# Side-chain chemistry at the interface of a minibinder and a DUF6504 protein

The site on this DUF6504 domain-containing protein from Bacillota posed a problem of mixed chemistry. Its strands and adjoining helical segment presented aromatic rings, which favor nonpolar cover, among arginines, which favor water or polar partners. A helical minibinder had to accommodate both. All structures and binding outcomes here were computed, and none was measured experimentally.

Target sequence: MTHEDRKDRVTGSGIQGKPLQSRFIGSPVKVEYSQEPGYKRPLTLSWDGQEAAVSEVISRWDDWGFGATPPKRRHWWQRRHRTYYRVKTADGRTFELYYDRSRREWFLTREILGS

Starting binder sequence: QYVSRAQLIAAVESFIRRIRAHGNAAPESVTLWVLAQDILYPLRHFPLSQEDLRDMRADLRRYRREFRRLLERARQQ

Predicted starting complex, target first:
């Protein structure tokens, strides 16, 4: 049940009937991780002089390809190649971040509120 | 029509700063922030044709219109 949250993964929109409350961050983030088969498991987040230990990976999903862009309008720089994570930190906060596989960089997008 | 790479980089960076400044008023703008990052990286690091630069500029203009629309909707609520 809590492991499959397909409607929330790519748009940032809330689940049907309730808007997802969140606080915008928009920052590069340094992530210490454990390399697992097929994905990186975040362990520590560091950004803007802050540090937070990851206690749980709530969900993970890939954003690959061109999305809804029609084939004839696709450019090589539009290709998405990233993995999103929603994580809980030891201090009880919930964050959304992604790893961009082409850049090999991590970005912290927002804090999810009301959990 | 010539598109300056340096001017386009500056325009994308300005848009990213604007989203950071106003993003909590329209939380759906996180998607636009991600899309702006997707333009900024290749713009900084790869050779790009004038056709590529024109298309990136067109995308940036579209993202800016959407962001303005999101802010207007948030203000009316």

The starting binder met target Phe24 with its first and second helices, and target Trp76 and Trp77 with its second and third helices and the loop between them. Each mutant was made from the current lead, initially this design, and compared with it. Edited positions always belong to the binder.

## Thr19, Glu23 and Arg52

Swapping in threonine in place of Ile19, glutamate in place of Gly23 and arginine in place of Asp52 left a much weaker predicted binder. Ile19 had rested on target Phe24, while the other two positions only grazed the target. The mutant could not be placed reliably, so the cause remained unresolved.

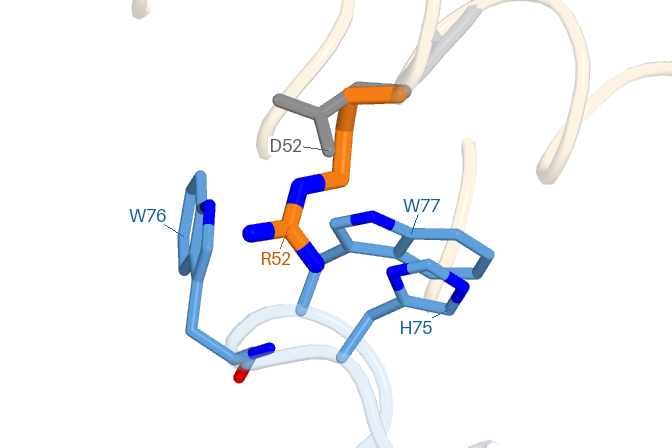
Arginine in place of Asp52, overlaid on the earlier pose near target His75, Trp76 and Trp77, with the old side chain gray, the new orange and target residues blue. Dashes in these pictures mark polar contacts in a single prediction; the discussion ignores those that don't recur across predictions.

## Glu38 and Met48

Glutamate in place of Asp38, with methionine in place of Leu48, was predicted to impair binding. The longer acid kept a salt bridge to target Arg82 but exchanged target Arg103 for Arg80. Met48 added target Trp77 to the existing Trp76 contact, while binder Asp55 lost its packing against target His75.

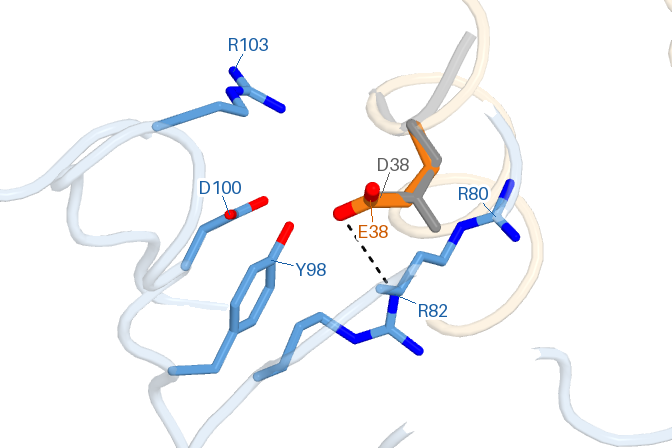
Glutamate in place of Asp38, with target Arg80, Arg82, Asp100 and Arg103.

## Ala20 and Tyr31

With alanine in place of Arg20 and tyrosine in place of Thr31, the modelled complex seemed about as tightly bound. Arg20 had covered target Phe24 and hydrogen-bonded to the target's Gly26 backbone, whereas alanine merely brushed the ring. The pose shifted and Tyr31 reached target Arg9, possibly compensating.

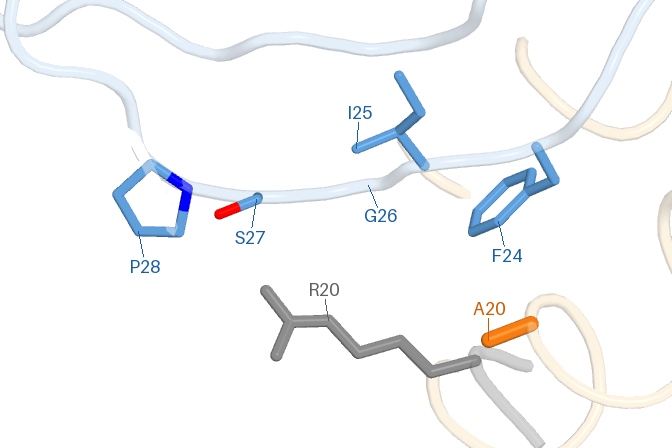
Alanine in place of Arg20, beside target Phe24 through Pro28.

## Asp20, Tyr37 and Leu56

Bearing aspartate in place of Arg20, tyrosine in place of Gln37 and leucine in place of Met56, the binder was predicted to bind far less strongly. No dependable pose emerged. The original residues had engaged target Phe24 and Gly26, Arg103, and Trp77, respectively, so several parts of the interface were altered at once.

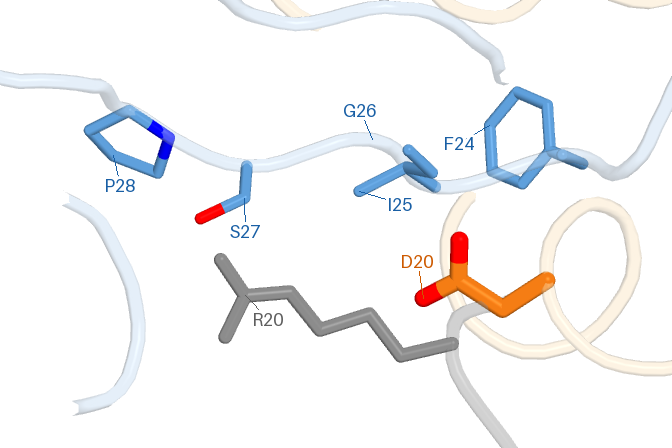
Aspartate in place of Arg20, beside target Phe24 through Pro28.

## Ser24, Arg46 and Thr55

For predicted binding, serine in place of Asn24, arginine in place of Phe46 and threonine in place of Asp55 were together roughly neutral. Serine gave up asparagine's hydrogen bond to the target's Phe24 backbone. Arg46 still lay against target Trp76, and Thr55 traded a hydrogen bond to target His75 for added packing on Trp77. The starting design remained the current lead.

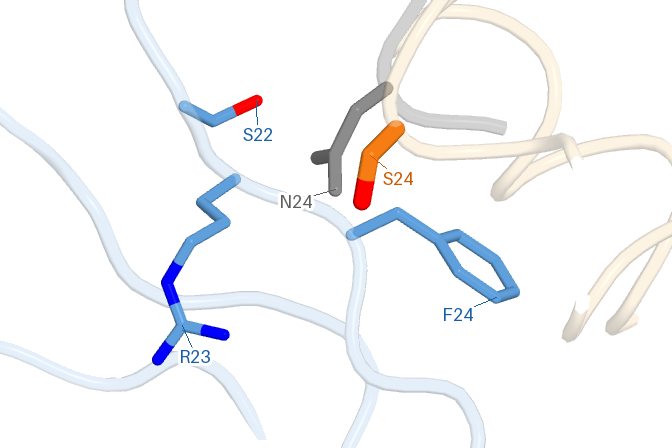
Serine in place of Asn24, beside target Ser22, Arg23 and Phe24.

## Ala27 and Ser38

Swapping in alanine in place of Pro27 and serine in place of Asp38 left an equally good predicted binder. Position 27 stayed peripheral, and the pose shifted. Serine replaced salt bridges to target Arg82 and Arg103 with a hydrogen bond to Arg82, but also removed a negative charge near target Asp100, which may have offset the loss.

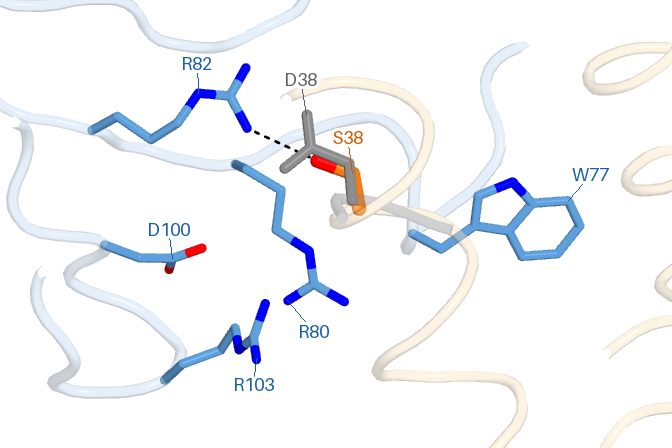
Serine in place of Asp38, with target Arg82, Asp100 and Arg103.

## Ser24 and Phe56

Serine in place of Asn24, with phenylalanine in place of Met56, was expected to impair binding. Phe56 still met target Trp77, but the binder moved and its Asp55 lost hold of target His75. Since Ser24 had been tolerated in another combination, the rigid ring was the likelier cause.

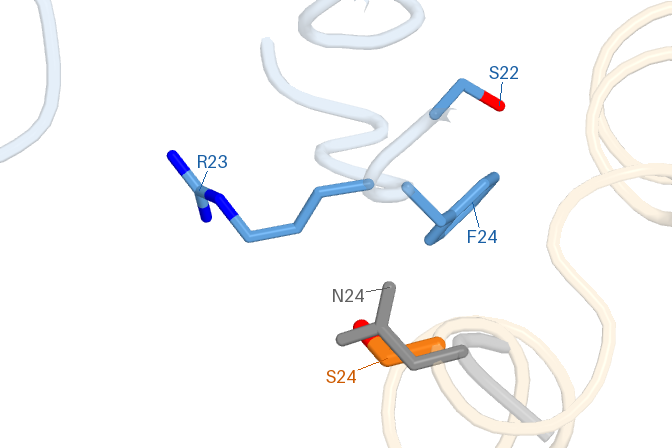
Serine in place of Asn24 in this mutant, beside target Ser22, Arg23 and Phe24.

## Lys20 and Asn37

With lysine in place of Arg20 and asparagine in place of Gln37, the modelled complex seemed far more loosely bound and had no reliable arrangement. Both edits preserved chemical class while shortening reach. Gln37 had formed a backbone hydrogen bond with target Arg103, and the earlier tolerance of Ala20 cast some suspicion on Asn37.

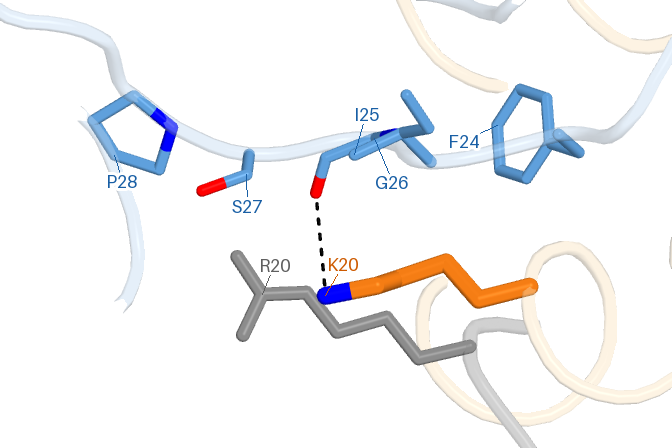
Lysine in place of Arg20, beside target Phe24 through Pro28.

## Lys31, Tyr34 and Tyr38

Bearing lysine in place of Thr31 and tyrosine in place of both Val34 and Asp38, the binder was expected to bind far less strongly. Thr31 had no stable partner, but Val34 had met target Tyr98 and Asp38 had paired with target arginines. Two rings a helical turn apart may have crowded this surface, although no trustworthy pose was available to show it.

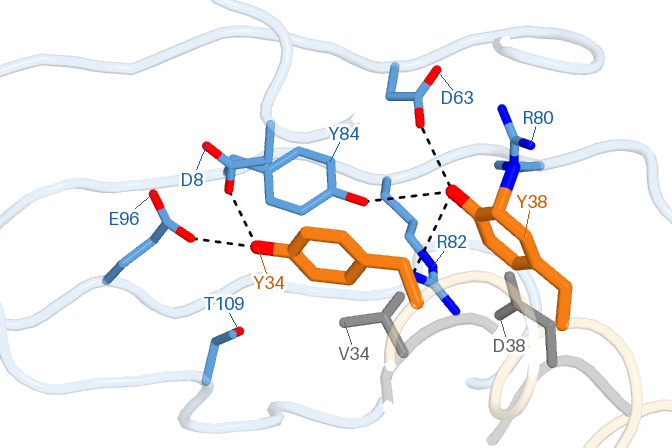
Tyrosines in place of Val34 and Asp38, near target Arg80, Arg82, Tyr84 and Glu96.

## Ala23 and Tyr48

For predicted binding, alanine in place of Gly23 with tyrosine in place of Leu48 was detrimental. Alanine settled against target Phe24 and tyrosine spanned target Trp76 and Trp77, while binder Trp33 lost target Ser27. These contacts did not readily explain the decline.

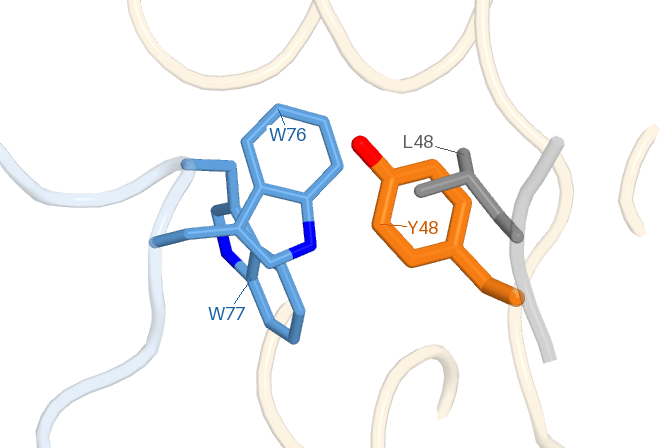
Tyrosine in place of Leu48, against target Trp76 and Trp77.

## Ala55 and Glu59

Swapping in alanine in place of Asp55 and glutamate in place of Asp59 gave a stronger predicted binder, which became the current lead. Ala55 kept the packing on target His75 without the hydrogen bond. Asp59 had scarcely reached the target, whereas Glu59 formed a salt bridge with target Arg73 and lay against Trp77. Its extra methylene plausibly allowed both. Binder Ile39 also gained contact with that tryptophan.

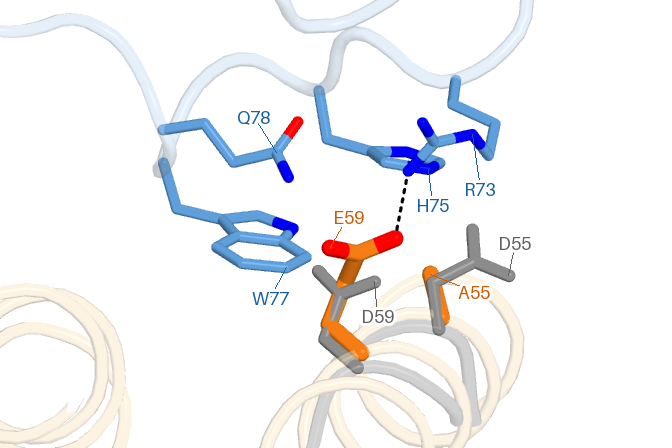
Alanine in place of Asp55 and glutamate in place of Asp59, with target Arg73, His75, Trp77 and Gln78.

## Gln19, Arg31 and Gln38

Glutamine in place of Ile19, arginine in place of Thr31 and glutamine in place of Asp38 were predicted to improve binding, and all three were carried forward. Gln19 still covered target Phe24, and Arg31 found no steady partner. Gln38 exchanged a salt bridge for a hydrogen bond to target Arg82 and reached the target backbone at Trp77 and Arg79. A neutral amide may have suited this position by bonding without repelling target Asp100.

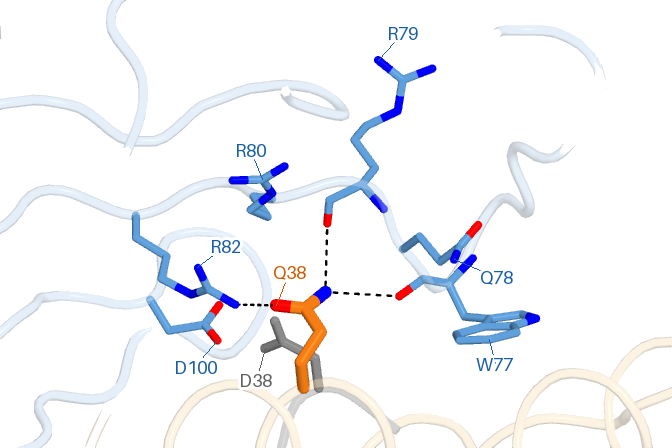
Glutamine in place of Asp38, with target Trp77, Arg79, Arg82 and Asp100.

## Asp27 and Phe33

With aspartate in place of Pro27 and phenylalanine in place of Trp33, the modelled complex seemed more tightly bound, and this mutant became the current lead. Proline had by then been resting on target Ser22, Arg23 and Phe24; aspartate instead paired with target Arg110, while binder Ala25 took up contacts with Ser22 and Arg23. The smaller ring retained target Phe24, Gly26 and Phe107 and exchanged Ser27 for Thr109. Either edit could have driven the gain.

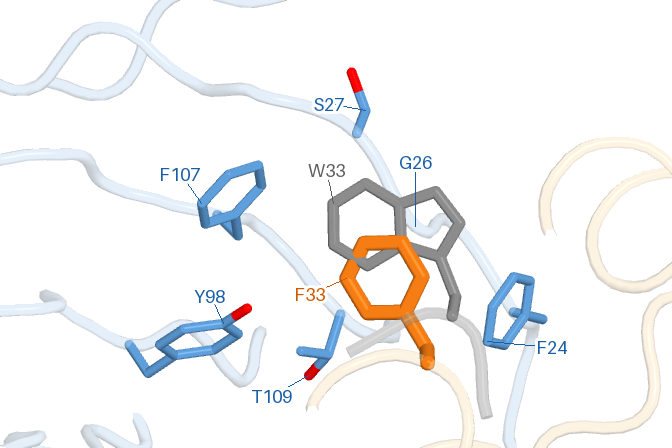
Phenylalanine in place of Trp33, with target Phe24, Gly26, Phe107 and Thr109.

## Leu30, Ile48 and Asp59

Bearing leucine in place of Val30, isoleucine in place of Leu48 and aspartate in place of Glu59, the binder was predicted to bind far less strongly. Leu30 added contact with target Phe24, but binder Phe33 lost target Thr109, perhaps through crowding. Ile48 stayed on target Trp76. Asp59 hydrogen-bonded to target Trp77 and Gln78 but no longer bridged to Arg73, again suggesting that length mattered.

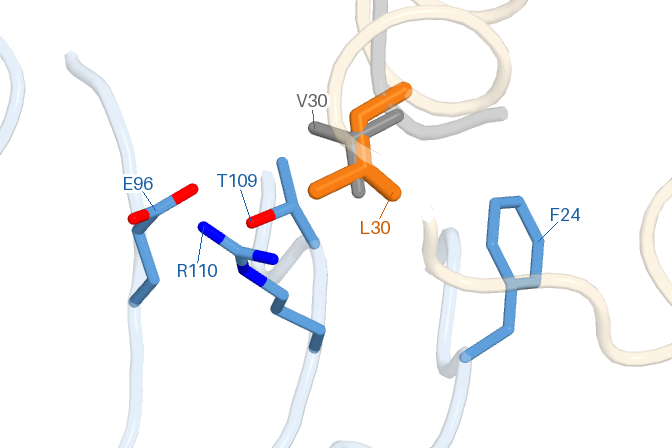
Leucine in place of Val30, with target Phe24, Thr109 and Arg110.

## Glu37, Glu52 and Lys59

For predicted binding, glutamate in place of both Gln37 and Asp52, with lysine in place of Glu59, was strongly detrimental. Glu37 preserved the contacts with target Arg103 and Phe107, and Glu52 gained a hydrogen bond to target His75. Lys59 lost both target Arg73 and Trp77, making charge reversal the most plausible cause.

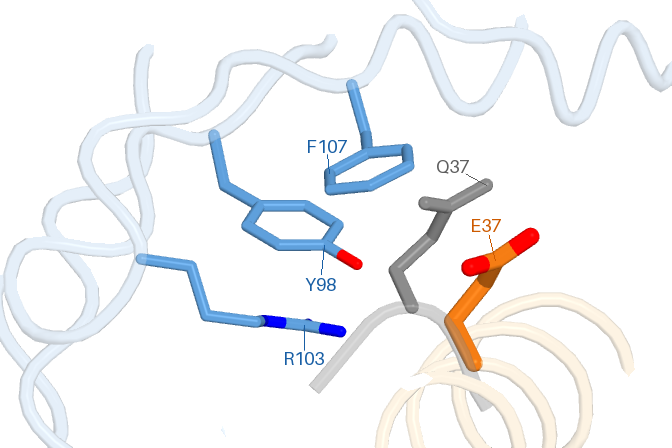
Glutamate in place of Gln37, with target Tyr98, Arg103 and Phe107.

## Ile27 and Met62

Swapping in isoleucine in place of Asp27 and methionine in place of Arg62 left a much weaker predicted binder. Methionine removed a like charge near target Arg73 and packed against it. Isoleucine, however, could only lean on target Arg110, and binder Ala25 lost its backbone hydrogen bond to that residue. The lost polar pairing probably outweighed any relief of repulsion.

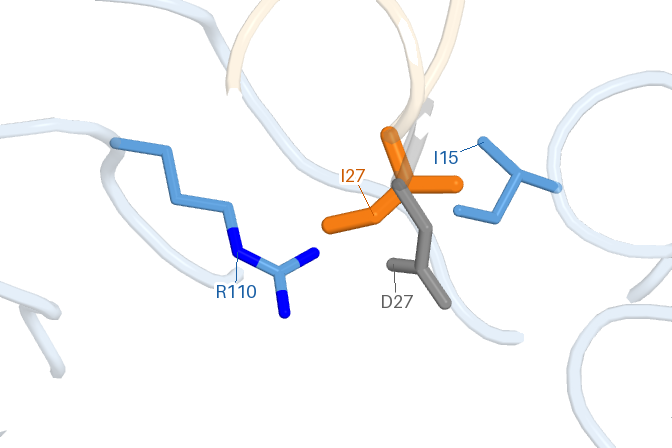
Isoleucine in place of Asp27, with target Ile15 and Arg110.

## Asn19 and Arg23

Asparagine in place of Gln19, with arginine in place of Gly23, was predicted to impair binding severely, and no convincing pose was found. The shorter amide may have covered target Phe24 poorly, or the new positive charge may have been unwelcome near the target's arginines.

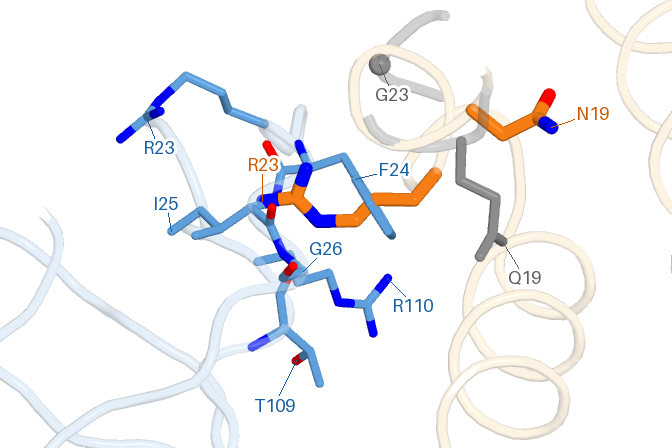
Asparagine in place of Gln19 and arginine in place of Gly23, overlaid on the earlier pose near target Arg23, Phe24 and Arg110.

## Asp23 and Gln48

With aspartate in place of Gly23 and glutamine in place of Leu48, the modelled complex seemed about as tightly bound, and the current lead was kept. Asp23 gained a hydrogen bond to the target's Phe24 backbone, while Gln48 largely withdrew from target Trp76. The two effects may have cancelled.

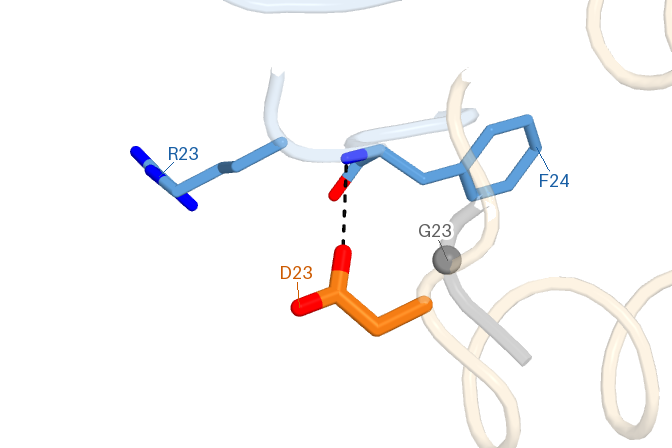
Aspartate in place of Gly23, beside target Arg23 and Phe24.

## Ile20, Tyr34 and Tyr59

Bearing isoleucine in place of Arg20 and tyrosine in place of both Val34 and Glu59, the binder was expected to bind far less strongly and could not be positioned with confidence. The edits removed the side chains that had bonded to target Gly26 and Arg73. They also put a ring where valine had fitted against target Arg82 and Tyr98, as in the earlier Tyr34 mutant that likewise lacked a pose.

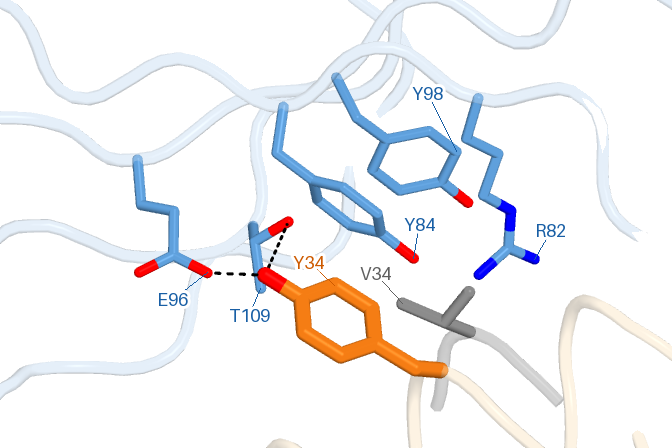
Tyrosine in place of Val34, with target Arg82, Tyr84, Tyr98 and Thr109.

## The resulting design

The best design carried Gln19, Asp27, Arg31, Phe33, Gln38, Ala55 and Glu59. It was predicted to bind far better than the starting binder, through a confidently modelled interface.

Final binder sequence: QYVSRAQLIAAVESFIRRQRAHGNAADESVRLFVLAQQILYPLRHFPLSQEDLRAMRAELRRYRREFRRLLERARQQ

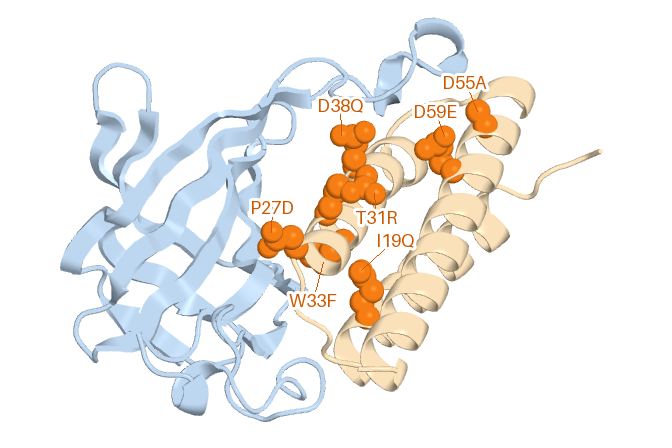
The final complex, with the target pale blue, the binder pale orange and side chains differing from the start as orange spheres.

## What the predictions favored

The predictions favored cover for both aromatic patches. Binder Gln19, Arg20, Ala25 and Phe33 surrounded target Phe24, while binder Ile39, Pro42, Phe46, Leu48 and Met56 lay against target Trp76 and Trp77. Between the patches, compact valines at binder positions 30 and 34 and glutamine at 37 were retained.

Charge was favored selectively: aspartate at binder position 27 for target Arg110, and an acid with glutamate's reach at 59 for target Arg73. At position 38, which faced target Asp100 as well as Arg82, neutral glutamine accompanied a predicted gain.

Because edits came in groups, the cautions remained inferences. The predictions argued against giving up either acid, shortening the side chains at binder positions 19 or 37, and adding bulk at 30, 34, 48 or 56, even where a larger residue touched more of the target.